Researcher: How does a nanobody grip a helical surface where greasy leucines and a phenylalanine lie among lysines and arginines? It has to cover the hydrophobic groups while leaving the charges with water or a partner. The target is an archaeal anti-sigma factor antagonist, and numbering runs sequentially along each chain, without an antibody scheme.

Target sequence: MEISQTTINDVPVVSVSGRIDAATSRDLETVLNDLIEQNQSMIVLDLGGVEYVSSVGLRVMLAALKKVKPKKGDLLLVSMQPFVKEVFEITGFTRLFAIFPGQAEALLHAKSH

Starting nanobody: QVQLQESGGGLVQAGGSLRLSCAASGRTDSLLLVGWFRQAPGKEREFVATVWLDFGEAVYADFVKGRFTLSRDNAKNMVYLQMNSLKPEDTAVYYCGAALFALNIKLPSEYDYWGQGTQVTVSS

Predicted structure:
Amino acid sequence: MEISQTTINDVPVVSVSGRIDAATSRDLETVLNDLIEQNQSMIVLDLGGVEYVSSVGLRVMLAALKKVKPKKGDLLLVSMQPFVKEVFEITGFTRLFAIFPGQAEALLHAKSH
Amino acid sequence: QVQLQESGGGLVQAGGSLRLSCAASGRTDSLLLVGWFRQAPGKEREFVATVWLDFGEAVYADFVKGRFTLSRDNAKNMVYLQMNSLKPEDTAVYYCGAALFALNIKLPSEYDYWGQGTQVTVSS
Repeated sequence: MEISQTTINDVPVVSVSGRIDAATSRDLETVLNDLIEQNQSMIVLDLGGVEYVSSVGLRVMLAALKKVKPKKGDLLLVSMQPFVKEVFEITGFTRLFAIFPGQAEALLHAKSH
Repeated sequence: QVQLQESGGGLVQAGGSLRLSCAASGRTDSLLLVGWFRQAPGKEREFVATVWLDFGEAVYADFVKGRFTLSRDNAKNMVYLQMNSLKPEDTAVYYCGAALFALNIKLPSEYDYWGQGTQVTVSS
């Protein structure tokens, strides 16, 4: 759907709205991979506008996490809507990803890590 | 293209310990999860624990309550289930399962490969 990015306190913040599905997951993958190739390994992913995540979208997020962890980075997820959070609970992704209510909490975490 | 082989089952007294091993061979680099399920006579296959191989994070069934620990050795393609404080109700055939991807990591139907199982018997 729509992806925007900004930088706050030297941390990239990627905001996504709409559906993360087979048709749109490539755009998210490209944005995340470009940041990682630019040595940005601490990334905030704002899912506040996301109403749906497919299995393909979940694989994109896992792949990004796998790439940043060896660089001592993280993919920080924020602002999830209830349905998306339930998907993360069912998949067990709440154990893998650092999840925050909003950007402020995630940015504080990024500052201390 | 993935083969799984369980070992380490046996007979143990209540309160005892066993360590189950799952050896994975074949095209293991594509596996996302390796987990343990169990099946008692007359019951359905039940989730015990699973681990994301790339991240080392594990999820346990509620009945485990800290008694079991799941670990991995990626260099040896091994996943281990350390079972402590065993109870008679833990008696079952324990199966190792592996998944390329799972939406619900606790469902046996989400796992693509299975071992033959190893018997665990806990006597009172």

Modeller: All structures here are computed, and every effect on binding is a prediction of interface quality, not a measurement. At the start, the binder's CDR2 loop lies against the target's Leu62, Leu65, Lys66, Arg95 and Leu96. CDR3 covers the target's Ser55, Leu58, Arg59, Ile90 and Thr91. This design is the current lead until another ranks higher.

Researcher: The first round changes the binder's Leu32 to Arg in CDR1 and Ala102 to Gly in CDR3. How does it fare?

Modeller: It ranks far lower. Leu32 rests against the target's Leu62 and Ala102 grazes its Thr91, but the variant cannot be placed reliably. A positive charge beside a leucine may be costly, or glycine may loosen the loop; the pairing leaves that open.

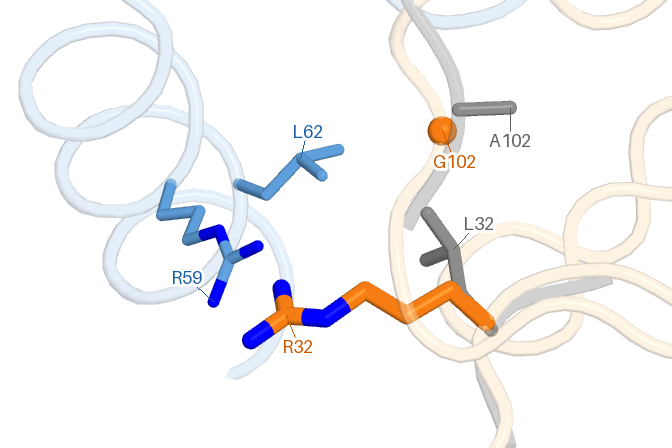
Leu32 to Arg and Ala102 to Gly, overlaid on the earlier pose near target Arg59 and Leu62, with old side chains gray, new ones orange and target residues blue. In every panel, a dashed line is a polar contact in that particular model; some don't hold up in repeat predictions, and the text doesn't count them.

Researcher: What about Asn104 to Arg with Ile105 to Tyr, both in CDR3?

Modeller: That pair ranks much lower. The original residues lie against the target's Ile90 and Thr91 respectively, and no dependable complex emerges with the replacements. Both are bulkier, so crowding is one possibility.

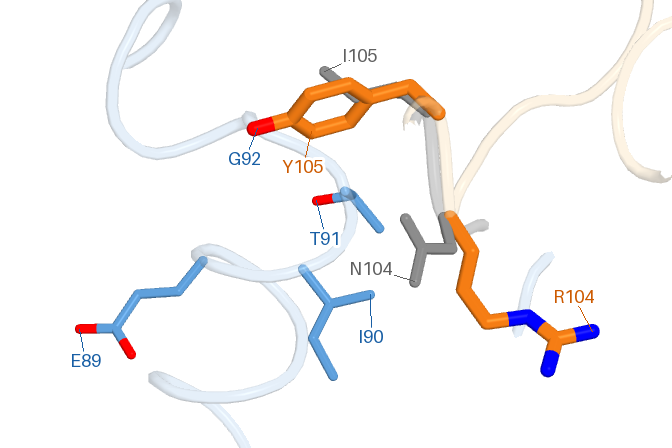
Asn104 to Arg and Ile105 to Tyr, overlaid on the earlier pose beside target Ile90, Thr91 and Gly92.

Researcher: And Phe55 to Met, in CDR2?

Modeller: The design ranks far lower. The binder's Phe55 nestles among the target's Leu62, Leu65, Lys66 and Leu96, whereas with methionine the binding position is uncertain. Methionine is also hydrophobic, so I infer that the ring's flat, rigid shape matters.

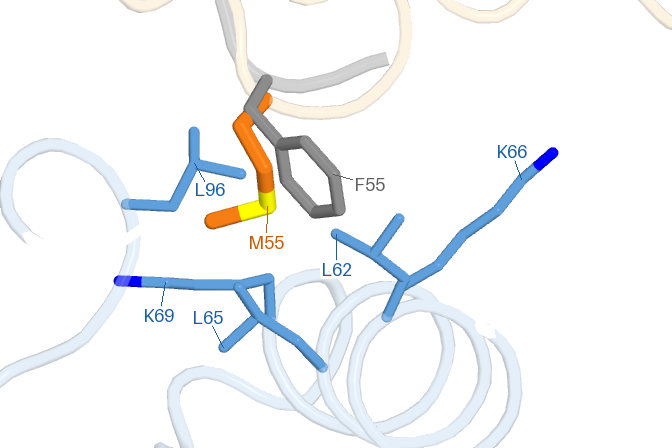
Phe55 to Met, overlaid on the earlier pose among target Leu62, Leu65, Lys66 and Leu96.

Researcher: What does Ile105 to Arg do alone?

Modeller: It ranks well below the current lead, which is still the starting design. Isoleucine sits against the target's Thr91, and the arginine variant finds no convincing placement. A long, charged chain probably substitutes poorly for that compact nonpolar contact.

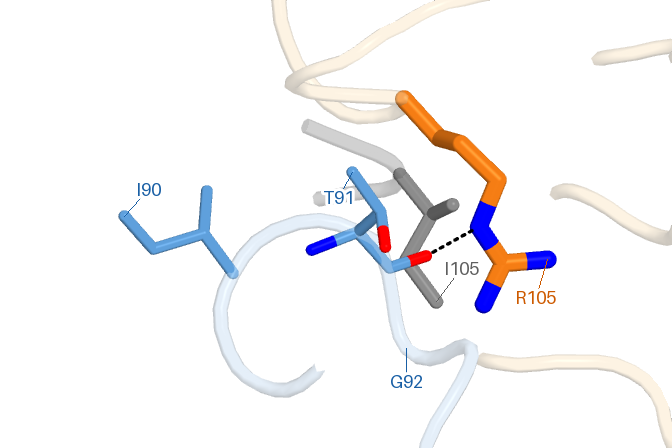
Ile105 to Arg, with target Ile90, Thr91 and Gly92.

Researcher: How about Leu100 to Gly, in CDR3?

Modeller: This ranks higher and becomes the current lead. Leu100 has no consistent target contact, and glycine only brushes the target's Arg59. Elsewhere, the binder's Trp52 gains the target's Phe93 and loses its Gly92, while the binder's Leu32 and Val59 ease away from target Leu62 and Arg95. Removing the side chain may let the loops settle differently, though the contacts offer no clear explanation.

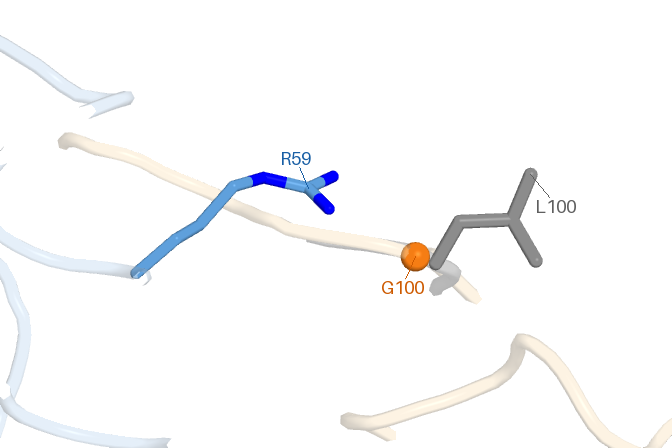
Leu100 to Gly, near target Arg59.

Researcher: With Gly100 carried forward, what follows from Phe101 to Met?

Modeller: It ranks lower. The binder's Phe101 spans the target's Ser55, Leu58, Arg59 and Phe93. Methionine keeps all but Ser55, and the binder's Glu57 also loses its contact with target Arg95. The slimmer chain seems to cover this patch less fully.

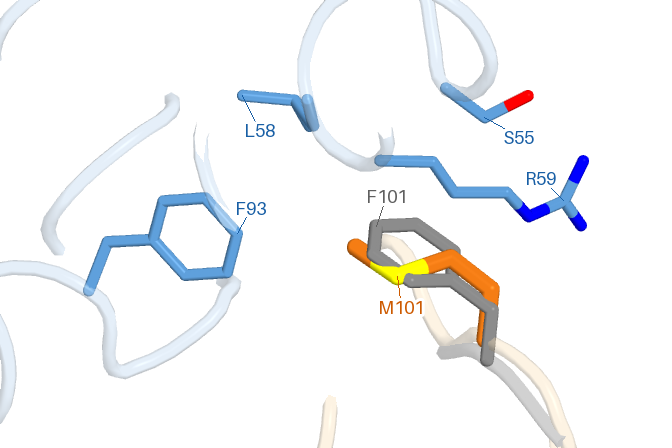
Phe101 to Met, with target Ser55, Leu58, Arg59 and Phe93.

Researcher: Next is Leu103 to Glu, also in CDR3.

Modeller: That ranks far lower. Leu103 makes a backbone-to-backbone hydrogen bond with the target's Thr91, and with glutamate the complex cannot be modelled with any assurance. Glutamate has the same backbone groups, so the old contact alone does not explain the drop.

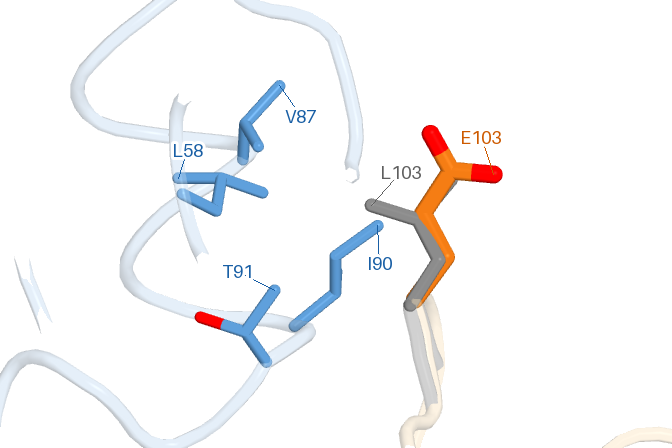
Leu103 to Glu, overlaid on the earlier pose near target Leu58, Ile90 and Thr91.

Researcher: And Leu103 to Glu together with Glu110 to Ser?

Modeller: Together they rank higher, and both join the current lead. Glu103 only skims the target's Ile90 and Thr91, without the old backbone bond, and neither residue at binder position 110 steadily touches the target. The binder's Trp52 regains target Gly92, and its Val59 regains target Arg95.

Only Ser110 separates this from the previous round, so it makes the difference when Glu103 is present. Perhaps CDR3 accepts a new negative charge once another is removed. Whether Ser110 would help alone is unknown.

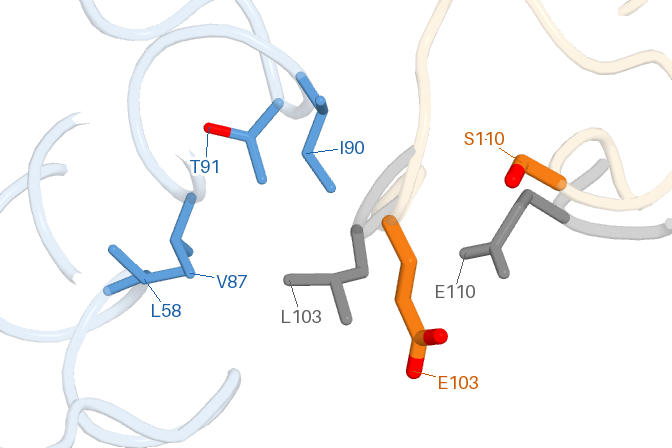
Leu103 to Glu and Glu110 to Ser, with target Leu58, Ile90 and Thr91.

Researcher: What happens with Val59 to Leu in CDR2 and Ala102 to Leu in CDR3?

Modeller: The result ranks much lower. The binder's Leu59 meets target Arg95 as valine does. Where Ala102 just grazes target Thr91, Leu102 reaches target Leu58 and Phe93, and the binder's Asn104 gains target Ile90. However, the binder's Phe101 loses the target's Ser55, Leu58 and Arg59. Leu102 may be displacing its neighbour, although the edits are not separated.

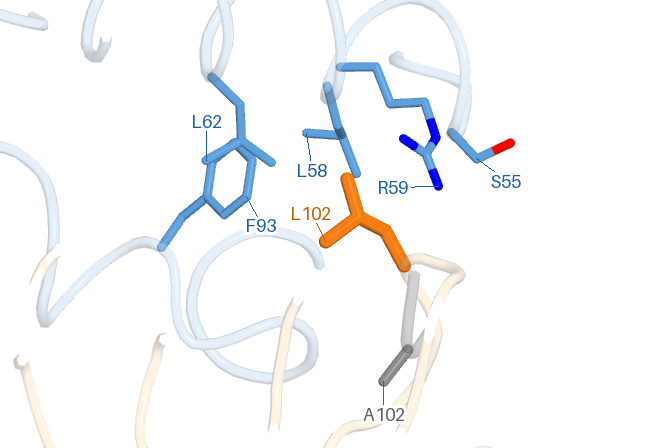
Ala102 to Leu, with target Ser55, Leu58, Arg59 and Phe93.

Researcher: Suppose Trp52 to Leu comes with Phe55 to Leu?

Modeller: That ranks far lower. In the current lead, Trp52 covers the target's Leu62, Gly92, Phe93 and Leu96, beside the patch under Phe55. With both rings gone, no trustworthy arrangement appears. Leucines plausibly leave too much of this surface unfilled.

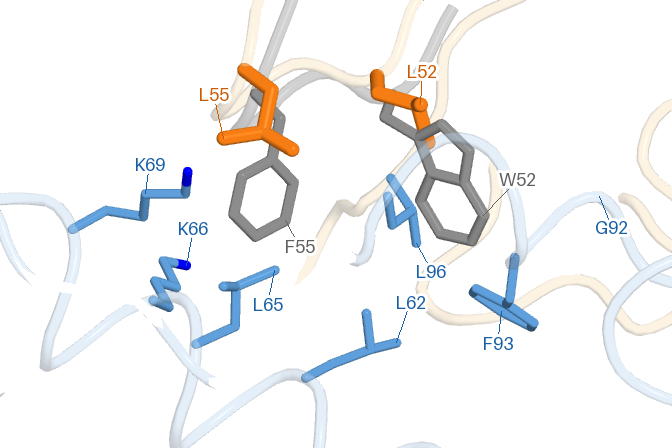
Trp52 to Leu and Phe55 to Leu, with target Leu62, Leu65, Phe93 and Leu96.

Researcher: How does Asp54 to Val in CDR2 fare with Ile105 to Val?

Modeller: It ranks a long way lower. The binder's Asp54 forms a salt bridge with target Lys66, while Ile105 touches target Thr91 and Gly92 and shares a backbone hydrogen bond with target Ile90. The variant's placement is unresolved. Valine cannot form that salt bridge and is shorter than isoleucine, so either edit could be responsible.

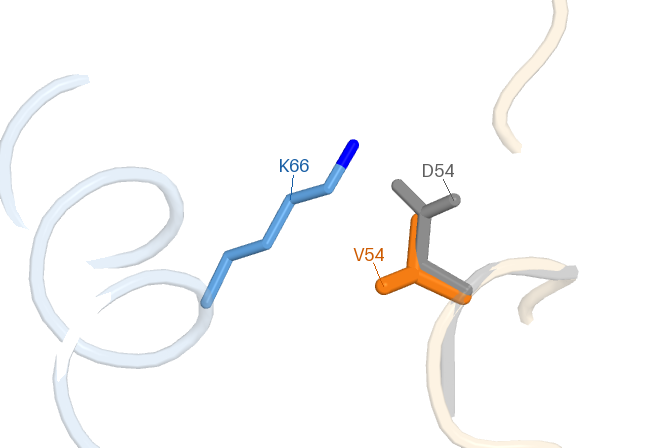
Asp54 to Val, overlaid on the earlier pose beside target Lys66.

Researcher: And Phe55 to Ile with Glu103 to Thr?

Modeller: These rank far lower. Ile55 keeps the target's Leu96 but loses its Leu62, Leu65 and Lys66. Thr103 makes glancing contacts much as glutamate does, adding target Ser55. The binder's Trp52 loses target Gly92, and its Glu57 loses a salt bridge to target Arg95. The shrunken footprint of Ile55 is a likely contributor, though Thr103 may share the blame.

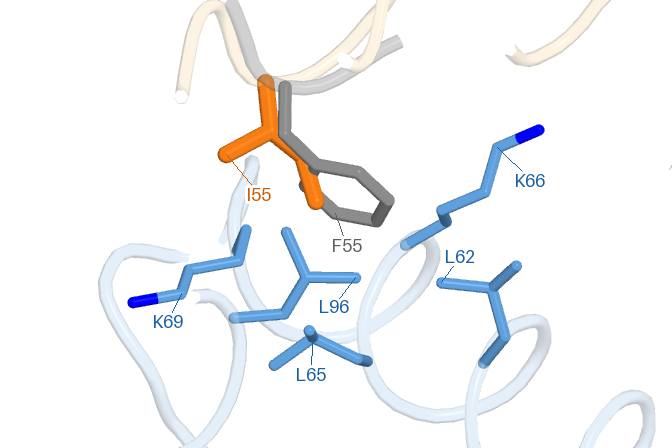
Phe55 to Ile, among target Leu62, Leu65, Lys66 and Leu96.

Researcher: What about Glu103 to Met and Asn104 to Leu?

Modeller: The pair ranks lower. Light touches become closer ones: Met103 lies against the target's Ser55, Leu58 and Thr91, and Leu104 against its Ile90. The binder's Trp52 gains a hydrogen bond to the target's Thr91 backbone but loses its Gly92. The binder's Val59 leaves target Arg95, and Ile105 loses its backbone bond to target Ile90. Extra hydrophobic contact here apparently comes at the expense of the fit nearby.

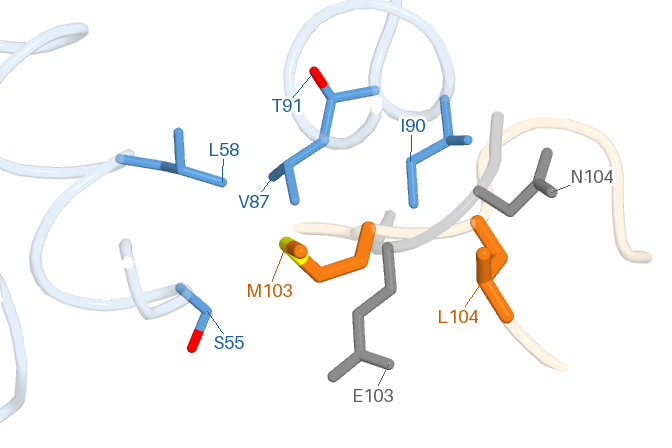
Glu103 to Met and Asn104 to Leu, with target Ser55, Leu58, Ile90 and Thr91.

Researcher: Where do Leu32 to Gly and Trp52 to Phe leave the design?

Modeller: It ranks higher, and both edits enter the current lead. Leu32 only brushes the target's Leu62 by now, and Gly32 has no lasting contact. Phe52 keeps the target's Gly92, Phe93 and Leu96 but gives up its Leu62. A smaller ring may seat more easily, or glycine may relieve crowding, but the contacts do not explain the gain or assign it to either edit.

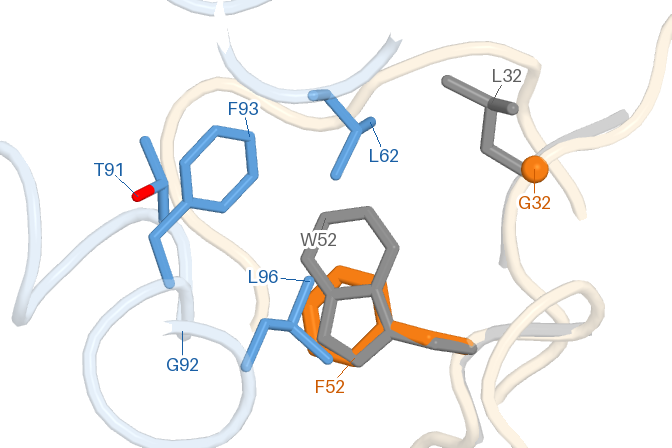
Leu32 to Gly and Trp52 to Phe, with target Leu62, Gly92, Phe93 and Leu96.

Researcher: How about Phe55 to Tyr with Ala102 to Pro?

Modeller: That ranks much lower. Phe55 sits among the target's leucines and Ala102 grazes its Thr91, but the variant has no reliable docking position. Tyrosine may push a hydroxyl into nonpolar surroundings, and proline may distort CDR3.

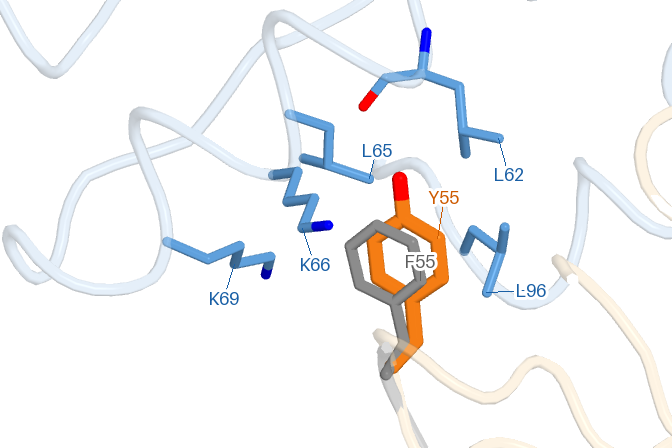
Phe55 to Tyr, overlaid on the earlier pose among target Leu62, Leu65, Lys66 and Leu96.

Researcher: And Phe55 to Asn with Phe101 to Tyr?

Modeller: It ranks far below the current lead. The original rings cover the patches around target Leu65 and Leu58 respectively, and the variant cannot be positioned convincingly. Small, polar asparagine is probably a poor cover for leucines, so this says little about Tyr101 alone.

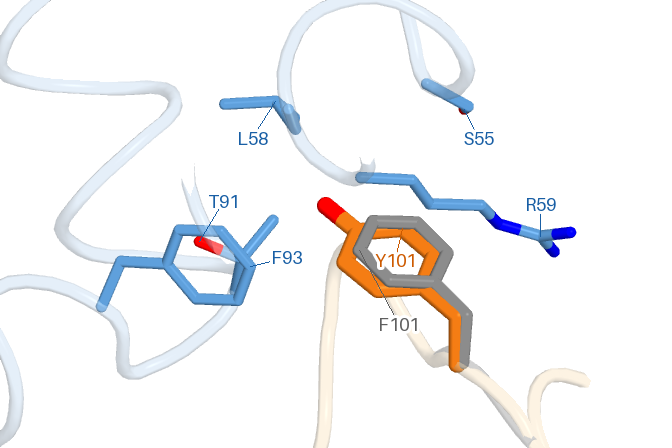
Phe101 to Tyr, overlaid on the earlier pose with target Ser55, Leu58, Arg59 and Phe93.

Researcher: Which design is best overall?

Modeller: The one carrying Leu32 to Gly, Trp52 to Phe, Leu100 to Gly, Leu103 to Glu and Glu110 to Ser. It ranks far higher than the start, with a confidently predicted interface, although real binding is unknown.

Final sequence: QVQLQESGGGLVQAGGSLRLSCAASGRTDSLGLVGWFRQAPGKEREFVATVFLDFGEAVYADFVKGRFTLSRDNAKNMVYLQMNSLKPEDTAVYYCGAAGFAENIKLPSSYDYWGQGTQVTVSS

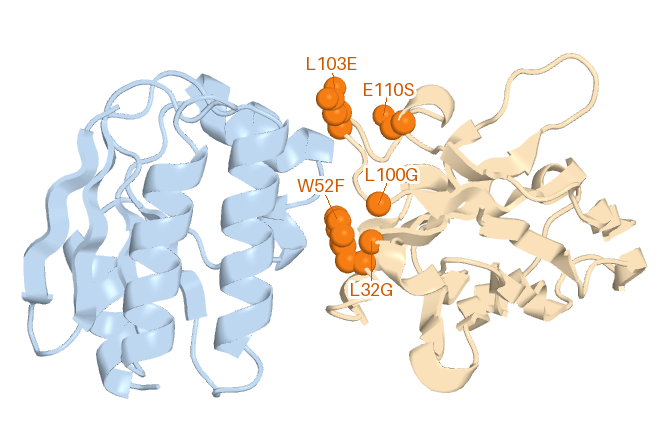
The whole final complex, target pale blue and binder pale orange, with side chains that differ from the start as orange spheres.

Researcher: What does this target want from a binder?

Modeller: The predictions favor an aromatic core. The binder's Phe55 covers target Leu62, Leu65, Lys66 and Leu96, and every variant replacing it ranks far lower. Phe101 covers target Ser55, Leu58, Arg59 and Phe93, while a ring at binder position 52, phenylalanine in the best design, meets target Gly92, Phe93 and Leu96.

Around that core, the favored design pairs acidic Asp54 and Glu57 with the target's Lys66 and Arg95, and rests Val59 against that arginine. Nonpolar Ile105 lies on target Thr91, with a backbone bond to target Ile90. Glu103 hydrogen-bonds to target Ser55, but is favored only alongside Ser110.

The predictions also favor glycine at binder position 100 and, with Phe52, at 32. They argue against replacing the rings with aliphatic chains or placing arginine at 105. More tentatively, since those edits come in pairs, avoid changing Ala102 or adding hydrophobic bulk at 103 and 104.